Student: The target is a DUF7674 domain-containing protein from Sphingobacteriaceae: METKVIKTIREWLPQVIHEQICDDYTALQSLAGYFLQHIHGDEDQQAMAIEAAQIVNILYLNGKLHDKNAIENEFLSIIANEETPKSLKKHLAFFPKELRQVYLKTIIEN

The starting binder is a nanobody: DVQLQESGGGLVQAGGSLRLSCAASGSISDLNLMGWWRQAPGKEREFVARITDAGITNLADSVKGRFTISIDSAENTLALQMNRLKPEDTAVYYCFAIRSGQYWGQGTQVTVSS

The predicted pose of the binder on its target:
């Protein structure tokens, strides 16, 4: 049975959900990799990263505590580990408004 | 829950201009992303333009330089200014928004005659 997280990601970005992905943690990790791959590219690639962040925001806003924790640990924390003070200023605008506060908290606590 | 309603469609000659508007039932400033998609007869729905709450815009290559997307906070509307229209721009144009989910308008017909 496909989870809501995997189903949502597959509907928007099917290329992120590979054959071996069968749980939410691995799906979110794959989406973080997709975000990182595209955030450093041109305008069209950055739009793809923005879309990934919008999907995560929908899942976050509609998720229970477990889902929110999974997103924080398996998506936001992975991206935050690659962040520098210079890149943060640029990248913060690519997150939806609700995720910006969560992302900043993730950076401070890491 | 967000309700979206398009307006401003119609018939225009090639080379002409139209301005589409999309009204939102709640405050448009609460939405994270808004945009426009279109669907021509017998074709799949295709992306036209989007704008985020931070003002970051992205337009399809086929409309870059001709179309402009903007938010009118005073009127609480999303706008699509369409200039130098071509017959291939003929389609139903749908307003689209994101916050806690995806929201779509009912569509407005744009017909560009040669």
């Amino acid at each position: 049975m496909e989870t809501k997280v995997i189903k949502t990601i597959r509907e928007w970005l099917p290329q992120v959900i590979h054959e071996q992905i069968c749980d939410d943690y691995t799906a979110l990790q794959s989406l973080a990799g997709y975000f990182l791959q595209h955030i450093h590219g041109d305008e069209d690639q950055q739009a793809m990263a923005i879309e990934a962040a919008q999907i995560v925001n929908i899942l976050y806003l509609n998720g229970k505590l477990h889902d929110k924790n999974a997103i924080e640990n398996e998506f936001l924390s992975i991206i935050a580990n690659e962040e520098t003070p210079k890149s943060l200023k640029k990248h913060l605008a690519f997150f939806p408004k609700e995720l910006r506060q969560v992302y900043l908290k993730t950076i401070i606590e890491n | 829950d967000v309700q979206l309603q398009e307006s401003g469609g119609g018939l225009v000659q090639a080379g002409g201009s139209l301005r589409l508007s999309c009204a939102a039932s709640g405050s448009i400033s609460d939405l994270n992303l808004m945009g426009w998609w279109r669907q021509a007869p017998g074709k799949e729905r295709e992306f036209v333009a989007r704008i985020t709450d931070a003002g970051i815009t992205n337009l399809a290559d086929s409309v870059k330089g001709r179309f402009t997307i903007s938010i009118d906070s005073a009127e609480n509307t999303l706008a699509l200014q369409m200039n130098r229209l071509k017959p291939e721009d003929t389609a139903v144009y749908y307003c689209f928004a994101i916050r806690s989910g995806q929201y779509w308008g009912q569509g407005t017909q744009v017909t560009v005659s040669s």

Where do they meet?

Tutor: On a mostly helical surface. Numbering each chain sequentially, the binder's CDR1 and Asp53 gather around the target's Pro96, Lys97, Glu98 and Arg100. CDR2 also covers target Ala47, Ile50, Ala93 and Phe94, while CDR3 reaches target Trp12, Ile58 and Asn62. All structures and binding effects here are computed, not measured in a laboratory.

Student: What does aspartate in place of Leu31, in CDR1, do?

Tutor: The predicted effect is strongly negative. Leu31 hydrogen-bonds to target Lys97 through its backbone, which aspartate could also do, yet the variant has no reliable pose. Perhaps the leucine helps shape the loop.

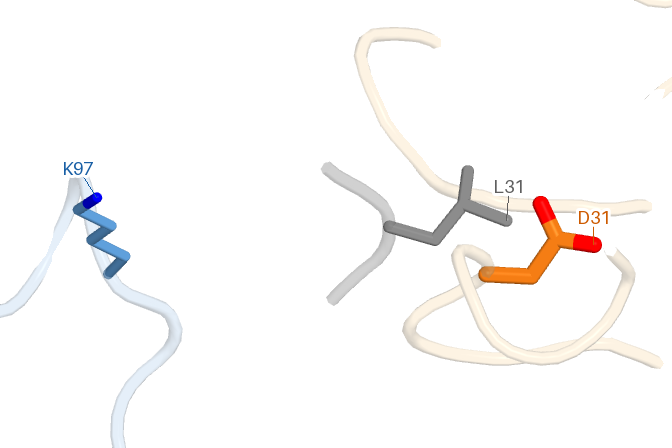
Aspartate in place of Leu31 near target Lys97, with the old side chain gray, the new one orange and target residues blue. Here and below, any dashes link polar atoms that lie close in one sampled model; the text counts only contacts that most of the models share.

Student: And leucine in place of Gln102, in CDR3?

Tutor: Predicted binding is weaker. Gln102 rests against target Trp12, and with leucine the placement becomes uncertain. This spot may prefer a side chain with a polar tip.

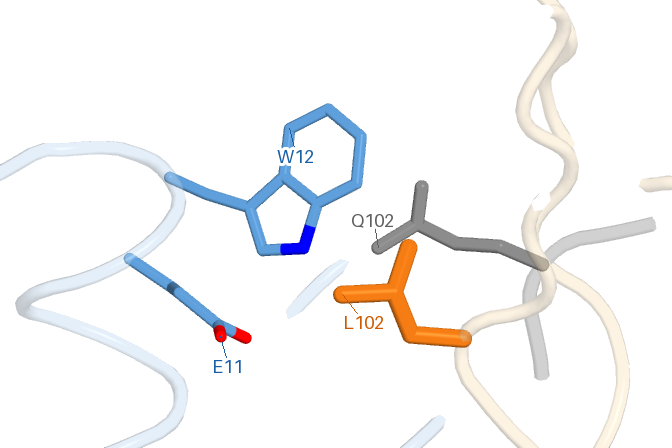
Leucine in place of Gln102, with target Glu11 and Trp12.

Student: What about methionine in place of Leu33 and isoleucine in place of Asp53?

Tutor: Computed binding goes down sharply, with no dependable pose. Leu33 lies against target Gln54, and Asp53 forms salt bridges with target Lys97 and Arg100. Isoleucine cannot pair with those charges, a likely cost, though the changes are not separated.

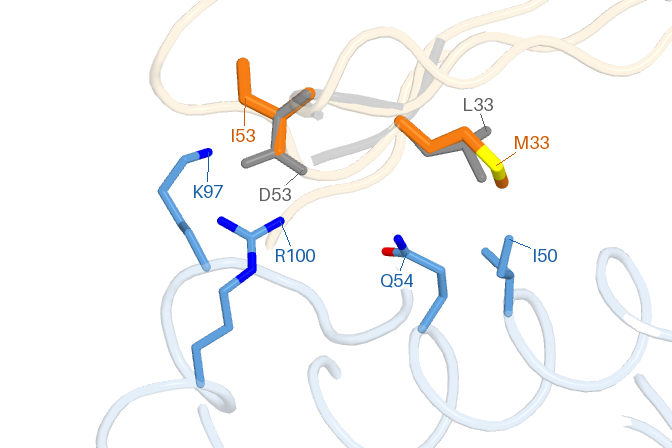
Methionine in place of Leu33 and isoleucine in place of Asp53, overlaid on the earlier pose, with target Ile50, Gln54, Lys97 and Arg100.

Student: Suppose we put lysine in place of Leu33 and arginine in place of Ser100?

Tutor: The pair is predicted to be very harmful. Leu33's contact with target Gln54 and Ser100's backbone bond to target Asn62 give way to an unresolved complex. Either new charge might be costly to bury.

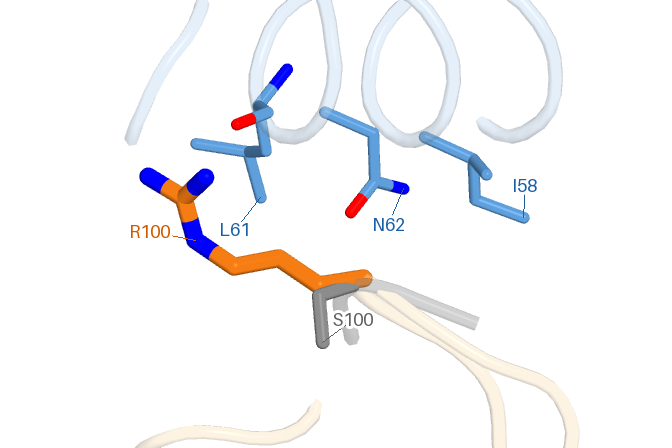
Arginine in place of Ser100, overlaid on the earlier pose, with target Ile58, Leu61 and Asn62.

Student: How about histidine in place of Arg99, glutamate in place of Gly101 and alanine in place of Gln102?

Tutor: Predicted binding is much weaker, and no clear pose emerges. Arg99 and Gly101 only graze the target, while Gln102 leans on its Trp12. Alanine may be too short for that, but any of the three could be responsible.

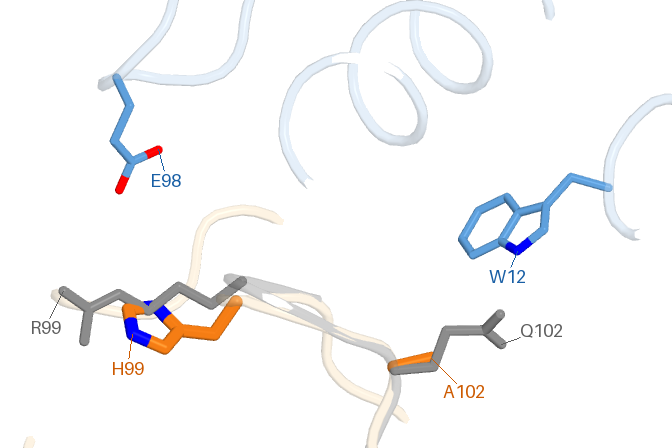
Histidine in place of Arg99 and alanine in place of Gln102, overlaid on the earlier pose, with target Trp12 and Glu98.

Student: And histidine in place of Arg99, glycine in place of Ser100 and serine in place of Gly101?

Tutor: The predicted effect is heavily negative, and the binder cannot be placed reliably. Of the original three, only Ser100 makes a definite contact, its backbone bond to target Asn62. Shifting the flexible glycine might reshape the loop carrying that bond.

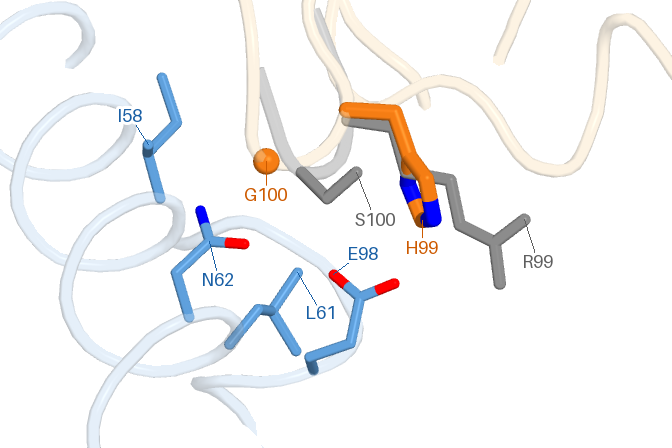
Glycine in place of Ser100 and histidine in place of Arg99, overlaid on the earlier pose, with target Ile58, Leu61, Asn62 and Glu98.

Student: What happens with glutamine in place of Asn58, in CDR2?

Tutor: Computed binding goes up, making this the incumbent, the design to beat. The longer amide still touches target Ala47 but drops the hydrogen bond to target Asp44. Binder Asn32 and Asp53 each lose an interaction with target Lys97, and binder Arg99 nears that like charge. These contacts do not explain the gain.

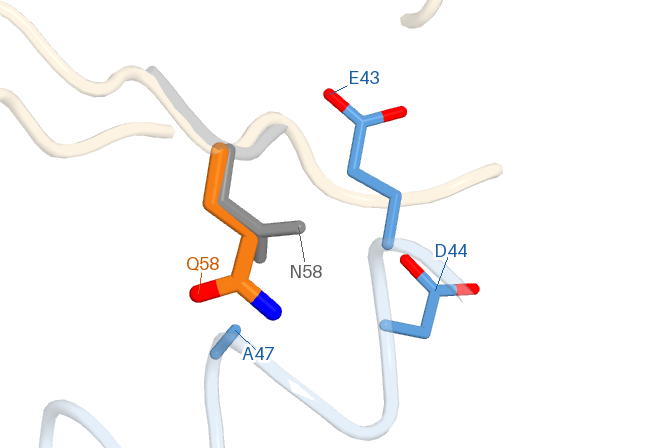
Glutamine in place of Asn58, with target Glu43, Asp44 and Ala47.

Student: On that design, what of proline in place of Asn32 and asparagine in place of Ser100?

Tutor: Predicted binding is far weaker, with no credible pose. Asn32 sits against target Pro96 and hydrogen-bonds to target Lys97 and Glu98. Proline lacks that amide and constrains the backbone, though disturbing Ser100's bond to target Asn62 could also matter.

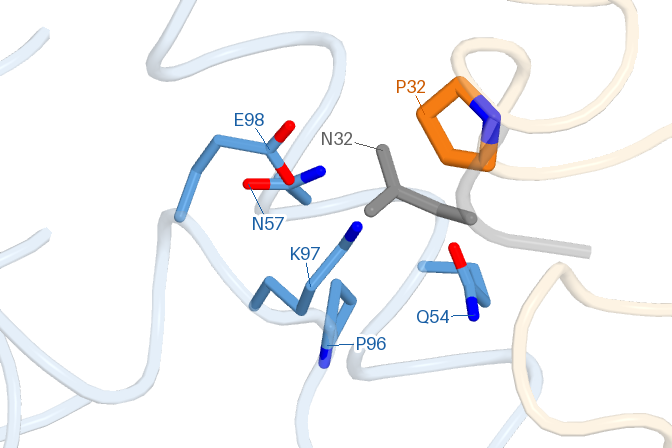
Proline in place of Asn32, with target Gln54, Asn57, Pro96, Lys97 and Glu98.

Student: And arginine in place of Gln58 with tryptophan in place of Ile98?

Tutor: Together they are predicted to be very harmful. Gln58 touches target Ala47, and Ile98 nestles against target Trp12 and Ile58. The variant finds no settled position, perhaps because one of the larger side chains crowds its site.

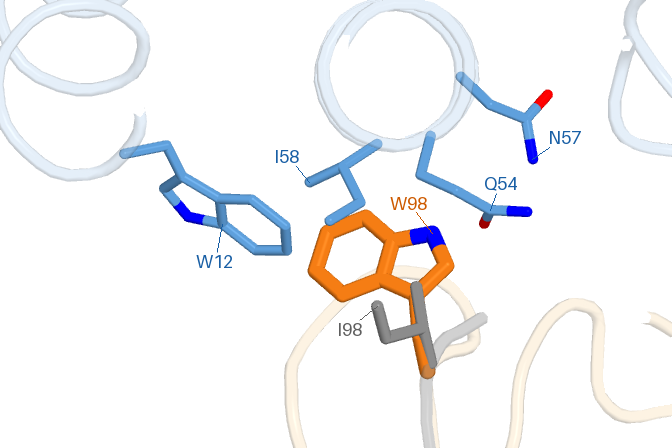
Tryptophan in place of Ile98, overlaid on the earlier pose, with target Trp12, Gln54, Asn57 and Ile58.

Student: What comes of serine in place of Ala54 and phenylalanine in place of Ser100?

Tutor: Predicted binding is much stronger, and both join the incumbent. Ser54 keeps alanine's contact with target Ala93 and adds a hydrogen bond to its backbone. Phe100 retains the backbone bond to target Asn62 while laying its ring against that residue and target Leu61. CDR1 gains hydrogen bonds to target Gln54, Asn57 and Lys97, although Asn32 loses one to Lys97 and binder Lys64 loses its salt bridge to target Asp44. A small hydroxyl by exposed backbone and a ring over leucine both make chemical sense, so neither gets sole credit.

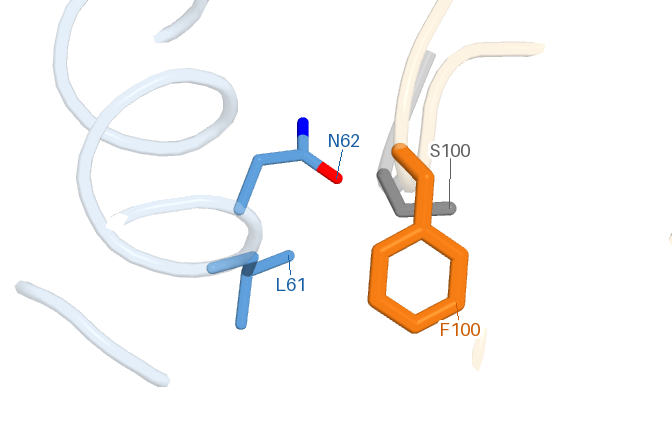
Phenylalanine in place of Ser100, with target Leu61 and Asn62.

Student: Now methionine in place of Leu33, leucine in place of Ile56 and arginine in place of Gln102?

Tutor: The predicted effect is positive, and all three carry forward. Met33 stays on target Gln54, and Leu56 keeps target Ala93 and Phe94 but leaves Ile50. Arg102 stays on target Trp12, where a cation can suit an aromatic ring. Binder Asp53 gains contact with target Pro96 but nears the like-charged Glu98. The source of the gain is unclear, but methionine's acceptance makes losing Asp53 the likelier problem in their earlier pairing.

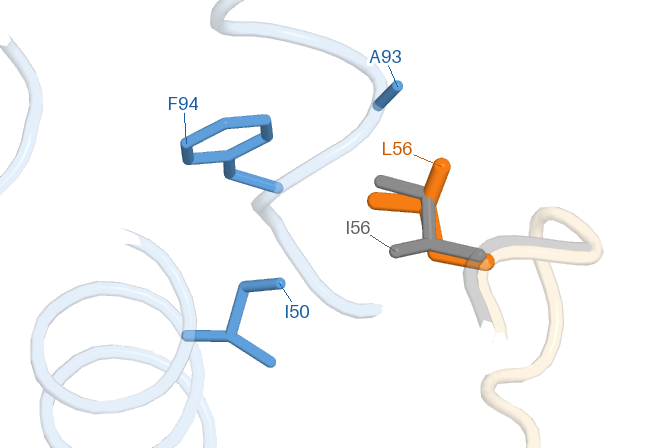
Leucine in place of Ile56, with target Ile50, Ala93 and Phe94.

Student: What about alanine in place of Ser29, glutamate in place of Leu31 and arginine in place of Ser54?

Tutor: Computed binding falls steeply. Ala29 loses serine's backbone bond to target Lys97, whereas Glu31 keeps leucine's. Arg54 gives up the hydrogen bond to target Ala93 and presses against target Arg100. Repulsion there is plausible, though not isolated.

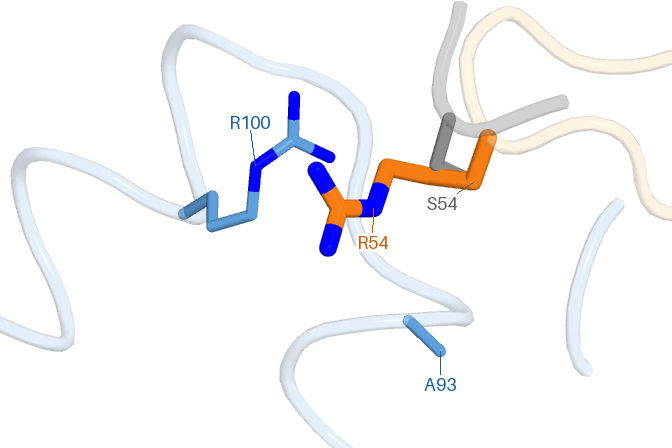
Arginine in place of Ser54, with target Ala93 and Arg100.

Student: And isoleucine in place of Thr57, in CDR2?

Tutor: It is predicted to be harmless, but brings no clear gain, so the incumbent stays. Thr57 merely brushes target Glu43, and isoleucine makes no lasting contact, so little seems to be at stake.

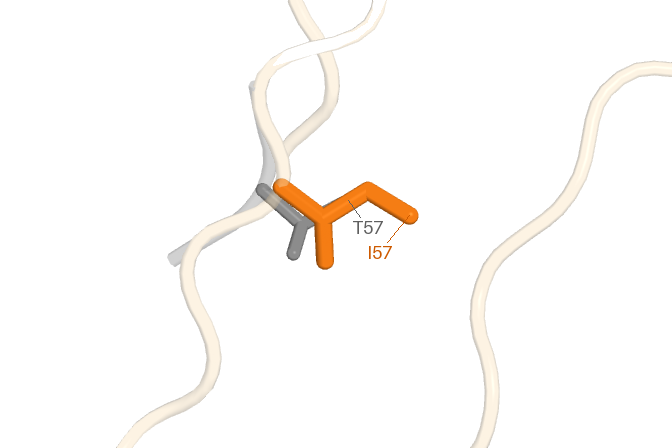
Isoleucine in place of Thr57, with no target residue near enough to draw.

Student: How does histidine in place of Arg99 fare with lysine in place of Gly101?

Tutor: Predicted binding is about the same, and neither is kept. In the incumbent, Arg99 touches target Leu61 and forms a salt bridge with target Glu98, but sits near the positive Lys97. Histidine has only a hydrogen bond to Glu98, so lost attraction and relieved repulsion may cancel. Lys101, like glycine, hardly reaches target Ile58.

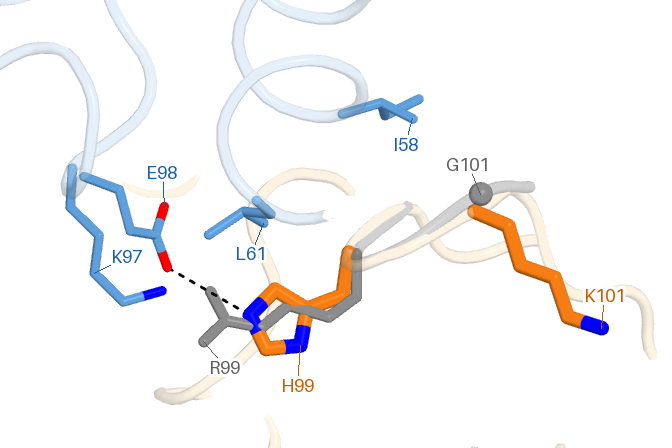
Histidine in place of Arg99 and lysine in place of Gly101, with target Ile58, Leu61, Lys97 and Glu98.

Student: And isoleucine in place of Thr57 together with histidine in place of Arg99?

Tutor: The predicted effect is strongly negative. Ile57 only skims target Glu43, but His99 now holds no steady contact, and binder Ser29 and Leu31 lose their backbone bonds to target Lys97. Those losses may explain it. Changes tolerated in separate rounds need not combine safely.

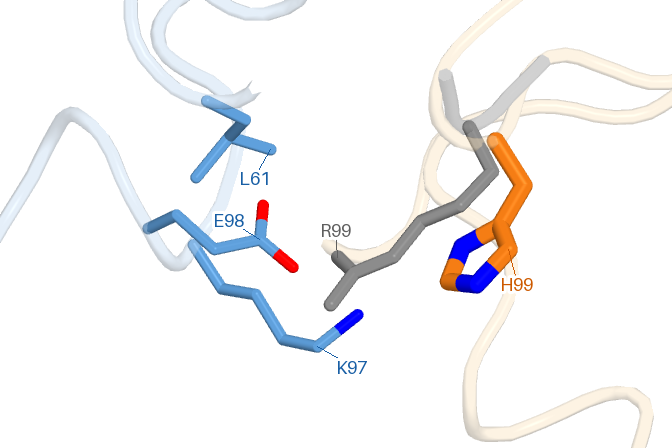
Histidine in place of Arg99, with target Leu61, Lys97 and Glu98.

Student: What about asparagine in place of Gln58, leucine in place of Ile98 and leucine in place of Arg99?

Tutor: Computed binding goes down a long way, leaving no trustworthy pose. This reverses the earlier gain near target Ala47, reshapes the side chain against target Trp12 and Ile58, and removes the charge paired with target Glu98. Any could contribute.

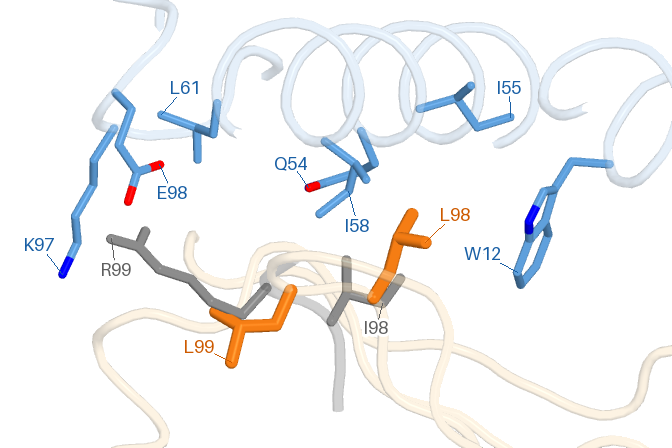
Leucine in place of both Ile98 and Arg99, with target Trp12, Gln54, Ile55, Ile58, Leu61, Lys97 and Glu98.

Student: And histidine in place of Leu56?

Tutor: It is predicted to be very harmful, and the placement becomes uncertain. Leu56 covers target Ala93 and Phe94, as isoleucine did before. That nonpolar patch probably suits an aliphatic side chain better than a polar ring.

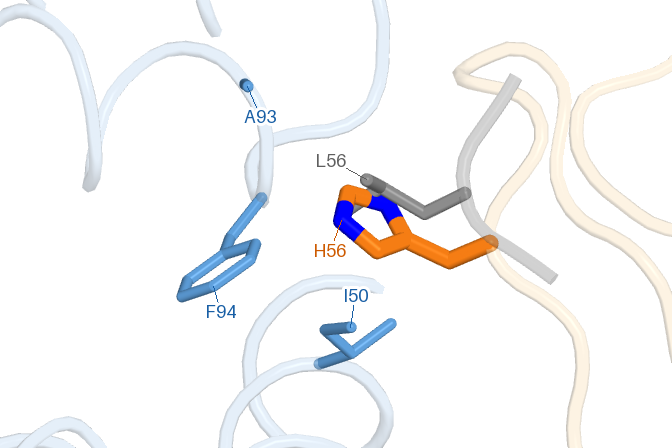
Histidine in place of Leu56, with target Ile50, Ala93 and Phe94.

Student: What does leucine in place of Ile98 do alone?

Tutor: Predicted binding is far weaker. Ile98 fits against target Trp12 and Ile58, yet its isomer yields no convincing pose. Branching close to the backbone seems to matter, for the fit or the loop's shape. This change alone could account for the earlier loss involving Leu98.

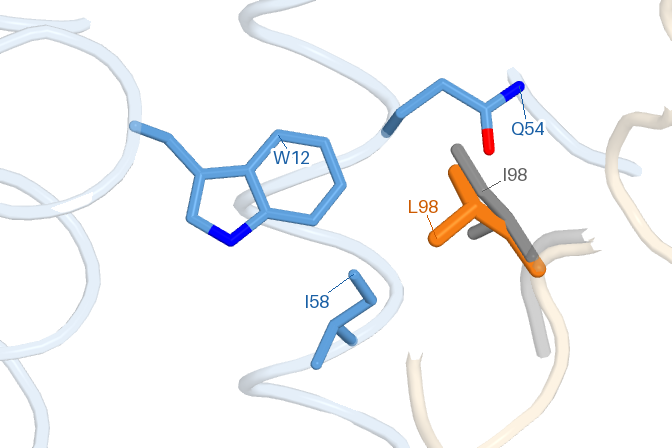
Leucine in place of Ile98, overlaid on the earlier pose, with target Trp12, Gln54 and Ile58.

Student: Which design comes out best?

Tutor: The one carrying Met33, Ser54, Leu56, Gln58, Phe100 and Arg102. Its predicted binding is much stronger than the start's, with a confidently modelled interface: DVQLQESGGGLVQAGGSLRLSCAASGSISDLNMMGWWRQAPGKEREFVARITDSGLTQLADSVKGRFTISIDSAENTLALQMNRLKPEDTAVYYCFAIRFGRYWGQGTQVTVSS

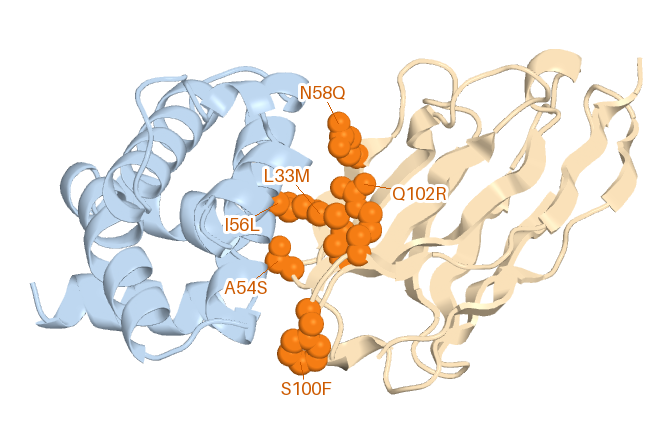
The final complex, target pale blue and binder pale orange, with side chains that differ from the start as orange spheres.

Student: So what does this target want?

Tutor: The predictions favor a polar network around its Lys97: backbone bonds from binder residues 29 to 31, Asn32 bonding to target Asn57 and Glu98, and an acidic Asp53 pairing with target Lys97 and Arg100. Beside that, they favor small, polar Ser54 at target Ala93, an aliphatic residue at binder position 56 over target Phe94, and glutamine at binder position 58.

In CDR3, they favor Ile98 against target Trp12 and Ile58, Arg99 by target Glu98, aromatic Phe100 over target Leu61, and a long, polar-tipped residue at binder position 102 on Trp12. Support for Ser54, Phe100 and Arg102 comes only from combined changes.

In the binder, they argue against aspartate at 31, histidine at 56, leucine at 98 or 102 and, less certainly, losing the Asn32 or Asp53 side chains or putting a positive charge beside target Arg100.